The target, a DUF6702 family protein from Flavobacterium, had this sequence: MIKTIKITFLLFIFFGSTAMGLHRFYTAIYQINYVAEKKMIQITTRIFADDLNDALKNQYHKNTFLGTEKETPEDIVLMKKYLSENFKLTVNGKPQDMNYLSNEVEDNVIICYLNIKDVSKINSLAIENSILIEIHPEQQNIIQFNNNGTKKSLLLSSETTKGMLK

The starting design, a 75-residue minibinder, had this sequence: QRPLRYDVDDPDQLEDMLDILRLSKEAMEKEYAKLAKEKPEEADYDVMMAQWQEHLKRFMGLNDDEMERAMKALQ

Predicted starting complex, target first:
């Protein structure tokens, strides 16, 4: 009786805590590194794989298995399309197409590597980022821009999906 | 390009981590203030802060000691 009461009490505390005031946090990181000696913008995105699968389901009505053993090349094609539609860079007033290089997975995070070539200098970088905002109103899309050693950051969200860094 | 896991002992990585923590914490506190105004019975700052810290710790690949050191450096 006493052990049963203690176990039930512990379970009640555990479930009560998880039920009261639940908040889900959603974060993705976009590192943009301008390497002047290479005349190249290097881009690394860090996005949760299960969030991307949910977004692809919502947007394209396809069940994908990004970040798992069941991942297919078609899943990657859809991910690349989603990235290009929802993450856009404009350098010195000119919209840029990013070159997709590769991806890897670590702890349910998909890390995508992209670049933009032949950039002699950056006077301004405009960023539009609506990744995951359609399924998570609380999505935090954090941009970290390193302009050849000078670092600036901003947070884009459902309230503000566009920003500019100089 | 570097892996996701952040190293608190690397000054450049720590700088990047602190920028992320600062921006995300400010956004979380705005969400708390909105919740406290609209649904005060559901608003518990200590719970929301703990959930936020656990989320960022996992996102950055940190253990408990590393997260504590990062939060102390943020102050």
């Amino acid at each position: 009786m006493i052990k049963t009461i203690k176990i039930t009490f512990l379970l009640f505390i555990f479930f009560g805590s998880t039920a009261m005031g639940l908040h889900r946090f959603y974060t993705a990181i976009y590192q943009i590194n301008y390497v002047a000696e290479k005349k190249m913008i290097q881009i690394t995105t860090r996005i949760f794989a299960d969030d991307l699968n949910d977004a692809l389901k919502n947007q394209y009505h396809k069940n994908t298995f990004l970040g798992t053993e069941k991942e297919t090349p078609e899943d990657i094609v859809l991910m690349k399309k989603y990235l290009s539609e929802n993450f856009k860079l404009t350098v010195n007033g000119k919209p840029q197409d990013m070159n997709y290089l590769s991806n890897e997975v670590e702890d349910n995070v998909i890390i995508c590597y992209l670049n933009i070539k032949d950039v002699s200098k950056i006077n301004s970088l405009a960023i539009e980022n609506s990744i995951l905002i359609e399924i998570h109103p609380e999505q935090q899309n954090i941009i970290q821009f390193n302009n050849n050693g000078t670092k600036k950051s901003l947070l884009l969200s459902s309230e503000t999906t566009k920003g500019m860094l100089k | 390009q570097r892996p996701l896991r952040y190293d608190v002992d690397d000054p450049d990585q720590l700088e990047d981590m602190l920028d992320i923590l600062r921006l995300s914490k400010e956004a979380m506190e705005k969400e708390y203030a909105k919740l406290a105004k609209e649904k005060p019975e559901e608003a518990d700052y200590d719970v929301m802060m703990a959930q936020w810290q656990e989320h960022l710790k996992r996102f950055m690949g940190l253990n408990d000691d590393e997260m504590e050191r990062a939060m102390k450096a943020l102050q």

The site lay mostly on the target's β-strands and an adjoining loop. From the binder's first helix, Ile20 rested on target Ile29, Ile142 and Gln144, and Leu23 lay along target Ser153, Leu154 and Leu155. The second helix covered target His23, Phe25, Thr27 and Phe48, while the binder's N-terminal loop reached target Arg46.

Each trial edited the best design so far, called the template. All structures and outcomes here were computational predictions, and none was tested experimentally.

## Trial 1: L23F and A27D

Together, L23F and A27D appeared to impair predicted binding severely. In the first helix, Phe23 reached target Ile142 but lost Leu154, while Asp27 met target Gln140 instead of Leu155, and the binder shifted. Either the bulky ring or a charge placed near a nonpolar surface could have been responsible. Neither edit was kept.

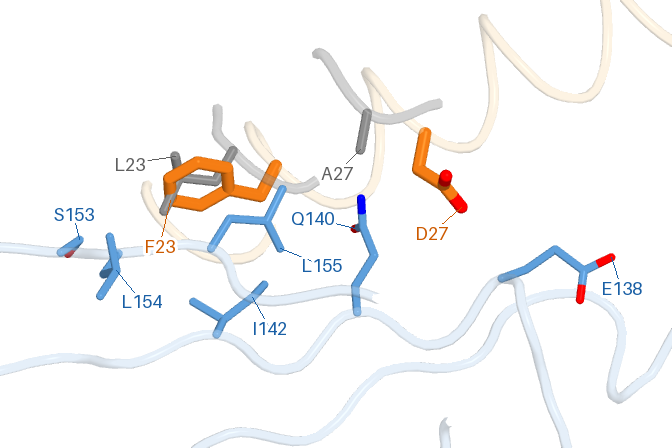
L23F and A27D near target Gln140, Ile142 and Leu155, with old side chains in gray, new ones in orange and target residues in blue. The close-ups each come from a single predicted structure, whose polar contacts are dashed; the description keeps to bonds found in a majority of the models.

## Trial 2: P3D and H55L

The predicted effect of P3D with H55L on binding was strongly unfavorable. In the second helix, His55 had hydrogen-bonded to target Thr27 and the backbone of Phe25, whereas leucine could only lie against Phe25. Loop residue Asp3 gained a backbone hydrogen bond to target Arg46. The lost bonds may have mattered, but the edits were not tested apart, and both were dropped.

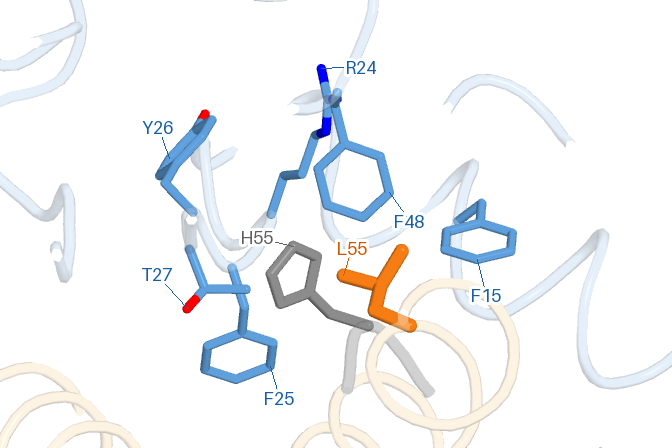
H55L beside target Phe25, Thr27 and Phe48.

## Trial 3: V47T

With V47T, the complex was expected to form about as readily as before. Val47, in the second helix, had only grazed target Gly21, and threonine found no lasting partner. So peripheral a position probably had little preference between polar and nonpolar groups. The template stayed unchanged.

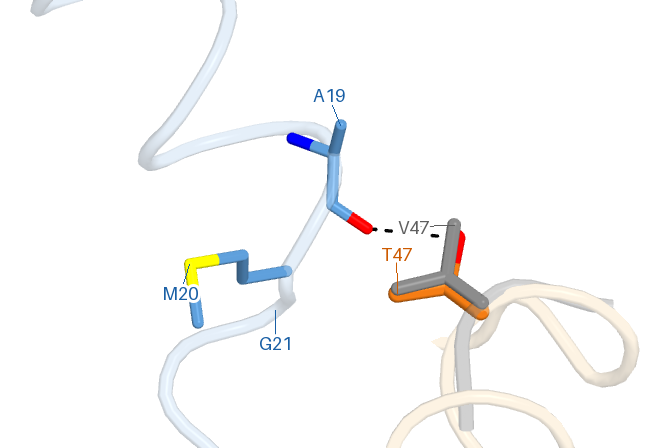
V47T near target Ala19, Met20 and Gly21.

## Trial 4: D12E

D12E appeared to have no appreciable effect on predicted binding. The longer acid turned a marginal first-helix contact with target Lys151 into a salt bridge, but binder Leu23 lost some packing and Gln51 lost a hydrogen bond. These changes may have offset one another, and Asp12 was retained.

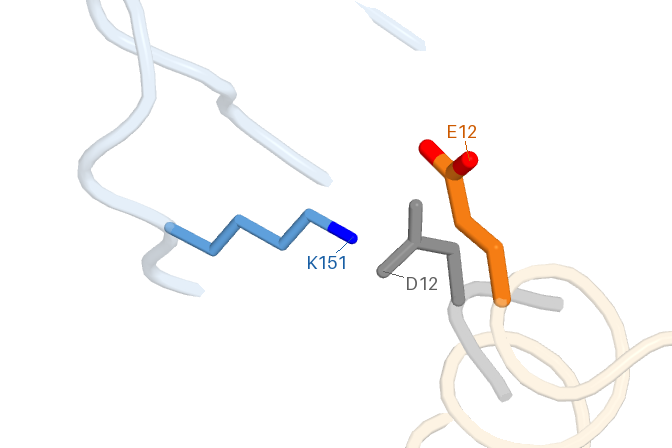
D12E beside target Lys151.

## Trial 5: Q1M and A27I

The computed effect of Q1M with A27I on binding was unfavorable. Neither residue at position 1 held on to the target. Ile27 kept alanine's contact with target Leu155 and added Gln140, but the binder moved, and its Leu23 left target Ser153 and Leu154. The larger side chain may have displaced its neighbor one helical turn away. The pair was discarded.

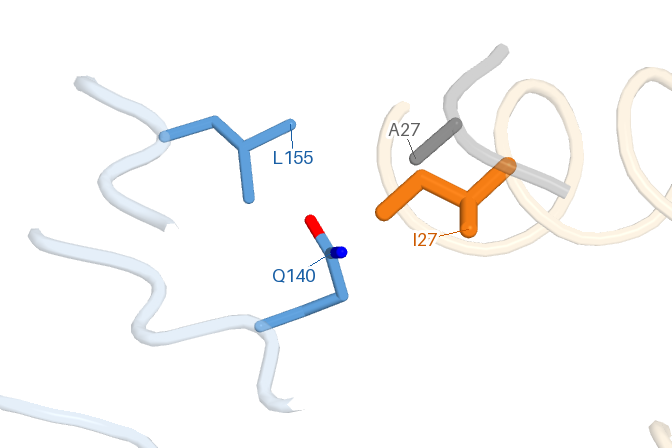
A27I with target Gln140 and Leu155.

## Trial 6: I20Y and Q51V

After I20Y and Q51V, the complex was predicted to form far less readily. Tyr20 still touched target Ile29 and Ile142 and hydrogen-bonded to Thr27, but binder Leu23 lost its packing along the target strand. Val51 exchanged a hydrogen bond to the backbone of target His23 for contact with Phe25. Crowding by the tyrosine was one plausible cause. Neither edit was carried forward.

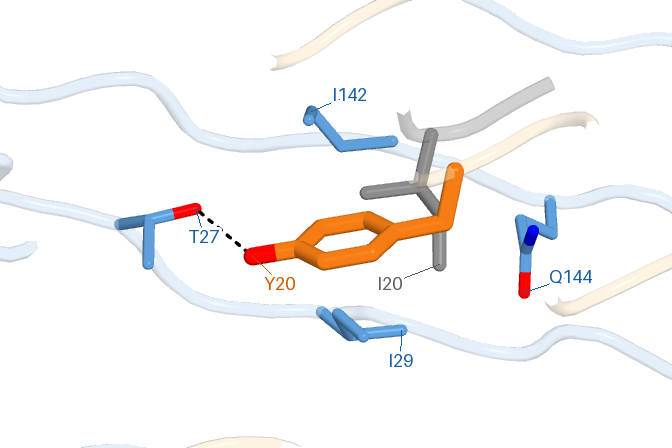
I20Y among target Thr27, Ile29, Ile142 and Gln144.

## Trial 7: Q51D

Q51D appeared to leave modelled binding much as it was. Like valine before it, aspartate at this second-helix position gave up the bond to target His23 and lay against Phe25. That bond therefore seemed dispensable, which cast more suspicion on I20Y in the previous trial. The template kept Gln51.

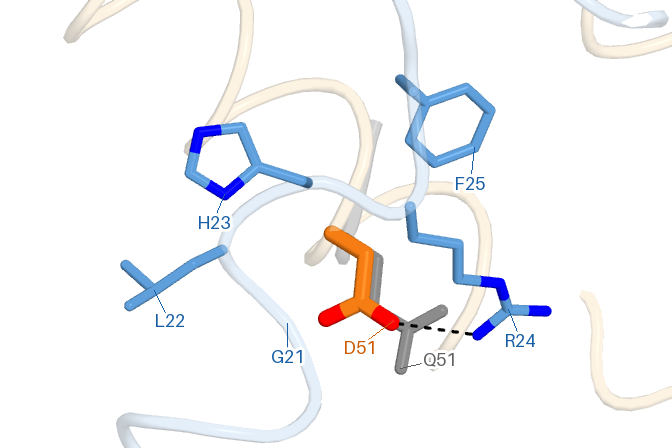
Q51D near target His23, Arg24 and Phe25.

## Trial 8: M48W

The predicted effect of M48W on binding was essentially null. Tryptophan lay against target His23 and Phe25, just as this second-helix methionine had. The binder shifted, and its Lys30 and Lys34 formed salt bridges with target Glu159. The contacts did not explain why these gains brought no benefit. Met48 stayed.

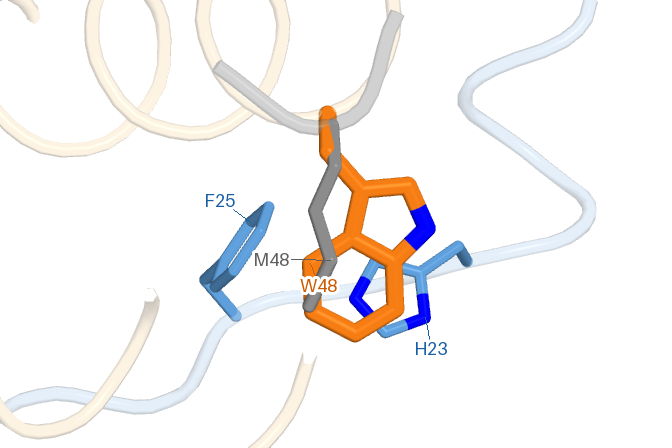
M48W beside target His23 and Phe25.

## Trial 9: Q1M

With Q1M alone, the complex was expected to form about as readily as the template's. The binder's first residue again had no persistent target contact, and the edit was not kept. Its neutrality suggested that A27I had caused the loss in trial 5.

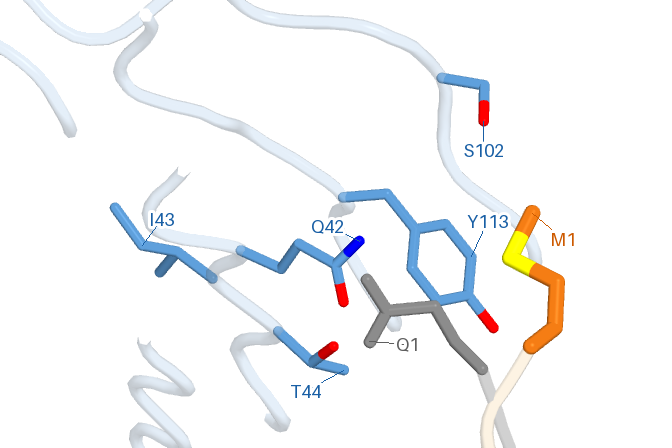
Q1M near target Gln42, Ile43 and Tyr113.

## Trial 10: P3Q and L56F

P3Q with L56F appeared to improve predicted binding. Leu56, in the second helix, had made no lasting target contact, but phenylalanine reached target Thr27. Gln3, like the proline it replaced, only brushed the target. The ring may have filled a gap, or removing proline may have freed the loop. Both edits entered the template.

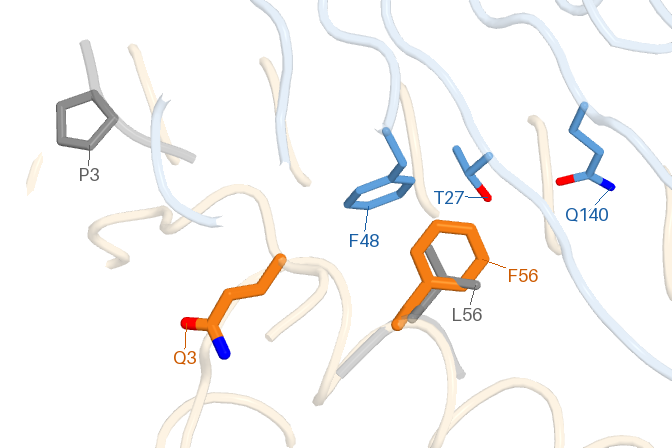
P3Q and L56F, with the old binder laid onto the new pose and target Thr27, Phe48 and Gln140 drawn.

## Trial 11: A27L and V47M

The computed effect of A27L with V47M on binding was roughly neutral. Leu27 settled against target Gln140 and Leu155, Met47 found no partner, and binder Phe56 lost contact with target Thr27. Size alone thus seemed not to explain the earlier A27I result. Leucine lacks isoleucine's β-branch and generally suits a helix better, although the template had also changed. Neither edit was adopted.

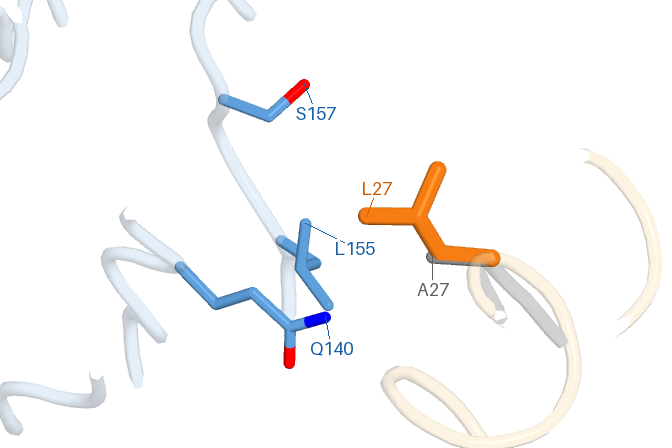
A27L near target Gln140, Leu155 and Ser157.

## Trial 12: F59M

With F59M, the complex was predicted to form more readily. Phe59, in the second helix, had covered target Thr27, Ile29 and Phe48; methionine kept the latter two and reached Arg46. The binder shifted, and its Gln1 now lay against target Gln42 and Tyr113 and hydrogen-bonded to the backbone of Ile43. A flexible nonpolar chain in place of a rigid ring may have allowed this new seating. F59M joined the template.

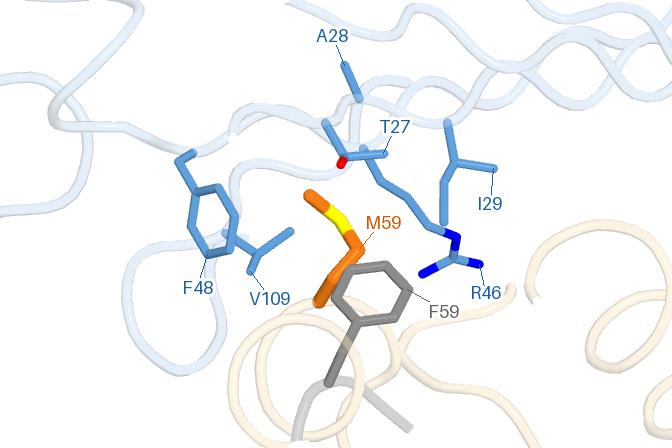
F59M among target Thr27, Ile29, Arg46 and Phe48.

## Trial 13: H55S and R58I

H55S with R58I appeared to strengthen predicted binding. Ser55 preserved the contact with target Phe25 and the hydrogen bond to its backbone, while giving up Thr27 and Phe48. One turn along, Ile58 rested on target Phe48 and Asp107, which arginine had only skimmed. Binder Leu23 also regained target Leu154 and Leu155. A small polar residue and a nonpolar neighbor may have shared the histidine's work to advantage, and both were kept.

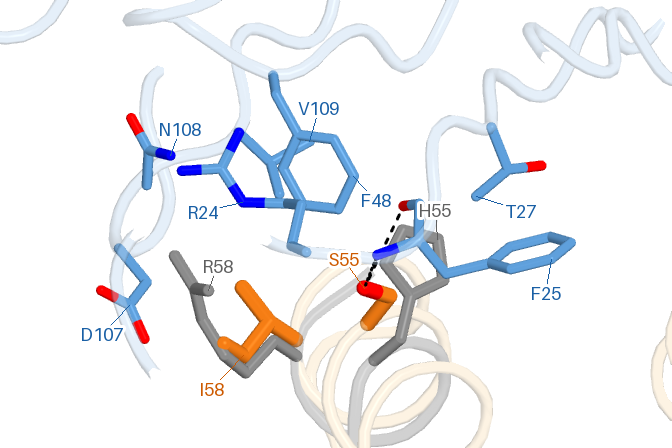
H55S and R58I with target Phe25, Thr27, Phe48 and Asp107.

## Trial 14: Q1N and S55R

The predicted effect of Q1N with S55R on binding was unfavorable. The shorter Asn1 lost glutamine's hydrogen bonds to the backbones of target Ile43 and Leu114. Arg55 kept the bond to target Phe25 and added packing and a salt bridge to target Asp51, yet binder Leu23 lost contacts. Lost reach in the loop or added bulk in the helix could have been at fault. The template stood.

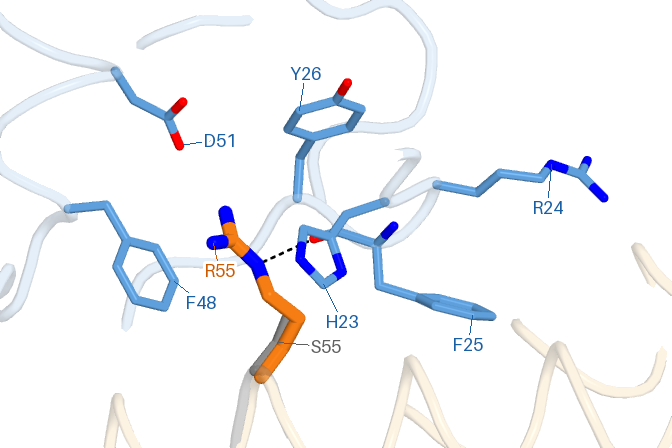
S55R near target His23, Phe25, Phe48 and Asp51.

## Trial 15: R2K and D16S

After R2K and D16S, the complex was expected to form about as readily. In the loop, Lys2 stayed on target Tyr113 but lost arginine's salt bridge to Glu104. In the first helix, Ser16 replaced a salt bridge to target Lys151 with hydrogen bonds to Lys151 and Gln144. Binder Asp12 took over the pairing with that lysine, perhaps compensating. Neither edit was retained.

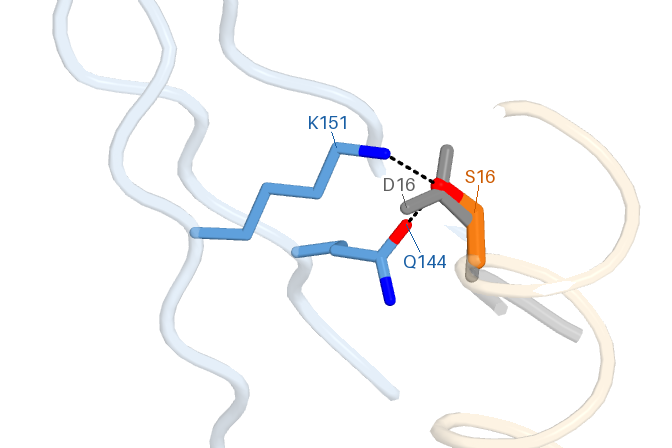
D16S beside target Gln144 and Lys151.

## Trial 16: S24K and A27V

S24K with A27V appeared to weaken predicted binding greatly. Ser24, in the first helix, had hydrogen-bonded to target Gln140, whereas the long lysine bonded to Thr27 instead. Val27 pressed against target Gln140, and the binder moved. Both the lost serine bonds and another β-branched residue at position 27 were plausible causes. The pair was rejected.

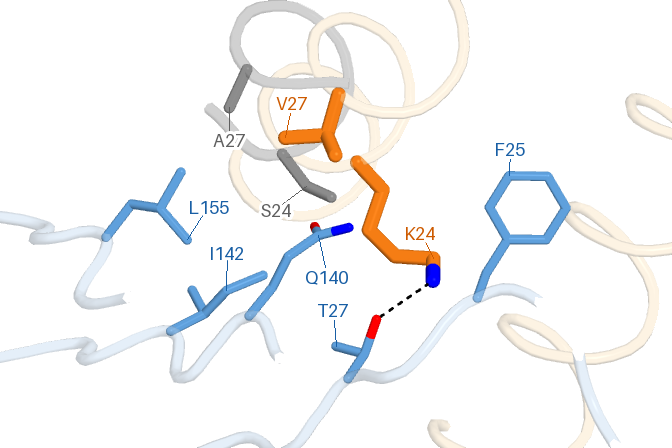
S24K and A27V with target Thr27, Gln140 and Leu155.

## Trial 17: I20A and M59F

The computed effect of I20A with M59F on binding was strongly unfavorable. Ala20 scarcely reached target Ile29, Ile142 and Gln144, probably leaving a hollow where isoleucine had been. Phe59 kept methionine's partners and added target Ala28 and Val109, but it reversed an edit favored in trial 12. Both edits may have contributed, and neither was kept.

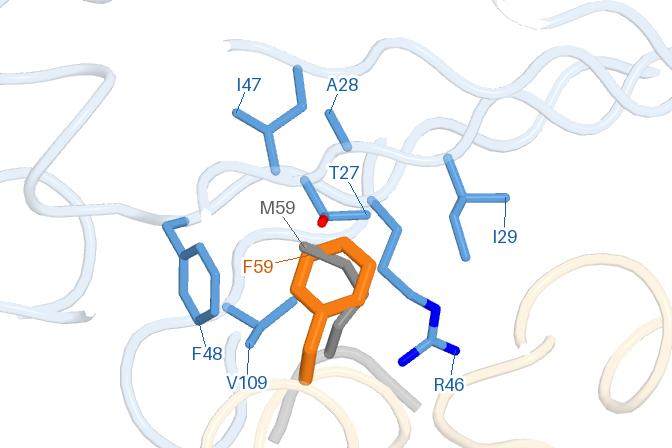
M59F among target Ala28, Ile29, Arg46, Phe48 and Val109.

## Trial 18: L23A

With L23A, the complex was predicted to form less readily. Leu23 had spanned target Ser153, Leu154 and Leu155, whereas alanine made only glancing contact with Ile142 and Ser153. Because the edit stood alone, it gave the clearest evidence that leucine's nonpolar bulk was useful here. Leu23 was retained.

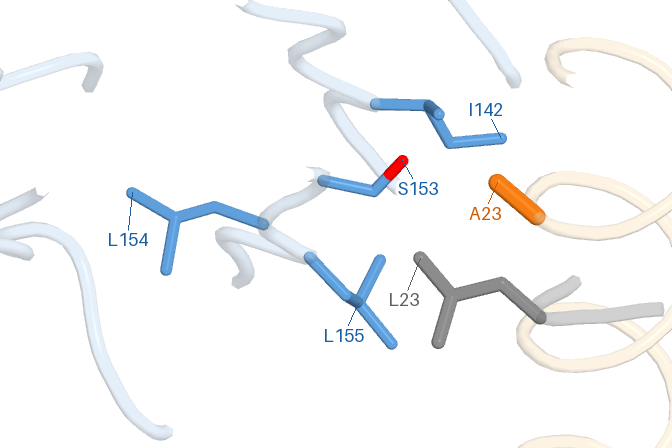
L23A near target Ile142, Ser153, Leu154 and Leu155.

## The final design and the target's preferences

The best design carried P3Q, H55S, L56F, R58I and F59M, and its predicted binding was far better than that of the start. Its sequence was: QRQLRYDVDDPDQLEDMLDILRLSKEAMEKEYAKLAKEKPEEADYDVMMAQWQESFKIMMGLNDDEMERAMKALQ

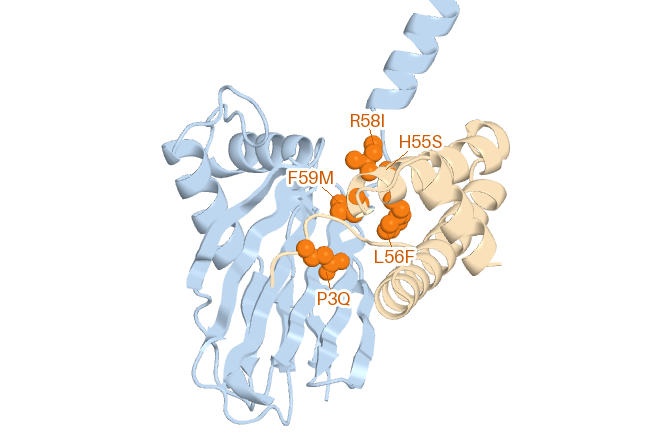
The final complex, with the target in pale blue, the binder in pale orange and side chains that differ from the start as orange spheres.

The confidently modelled interface had three parts. On the binder's first helix, the predictions favored medium-sized aliphatic residues: Ile20 against target Ile29 and Ile142, and Leu23 along target Ser153 to Leu155. Designs with alanine or an aromatic ring at either position fared worse, though only L23A was tested alone. Polar residues flanked this pair, with the small Ser24 bonding to target Gln140 and Asp16 to target Gln144 and Lys151.

On the second helix, the predictions favored flexible, nonpolar Met59 over target Ile29, Arg46 and Phe48, the only gain traced to a single edit. As members of pairs, they also favored aromatic Phe56 near target Phe25 and Thr27, aliphatic Ile58 on target Phe48, and small, polar Ser55 bonded to the backbone of target Phe25. The third part was the binder's N-terminal loop, where Gln1 and Gln3 supplied long polar side chains and hydrogen bonds to the target's strands.

The predictions disfavored designs with a β-branched or acidic residue at binder position 27, lysine at 24, or leucine or arginine at 55, although each came with a second edit. Edits at binder positions 12, 47, 48 and 51 brought no gain. Added bulk or an extra salt bridge was not enough by itself: the predictions favored side chains sized to let both helices and the loop sit on the target together.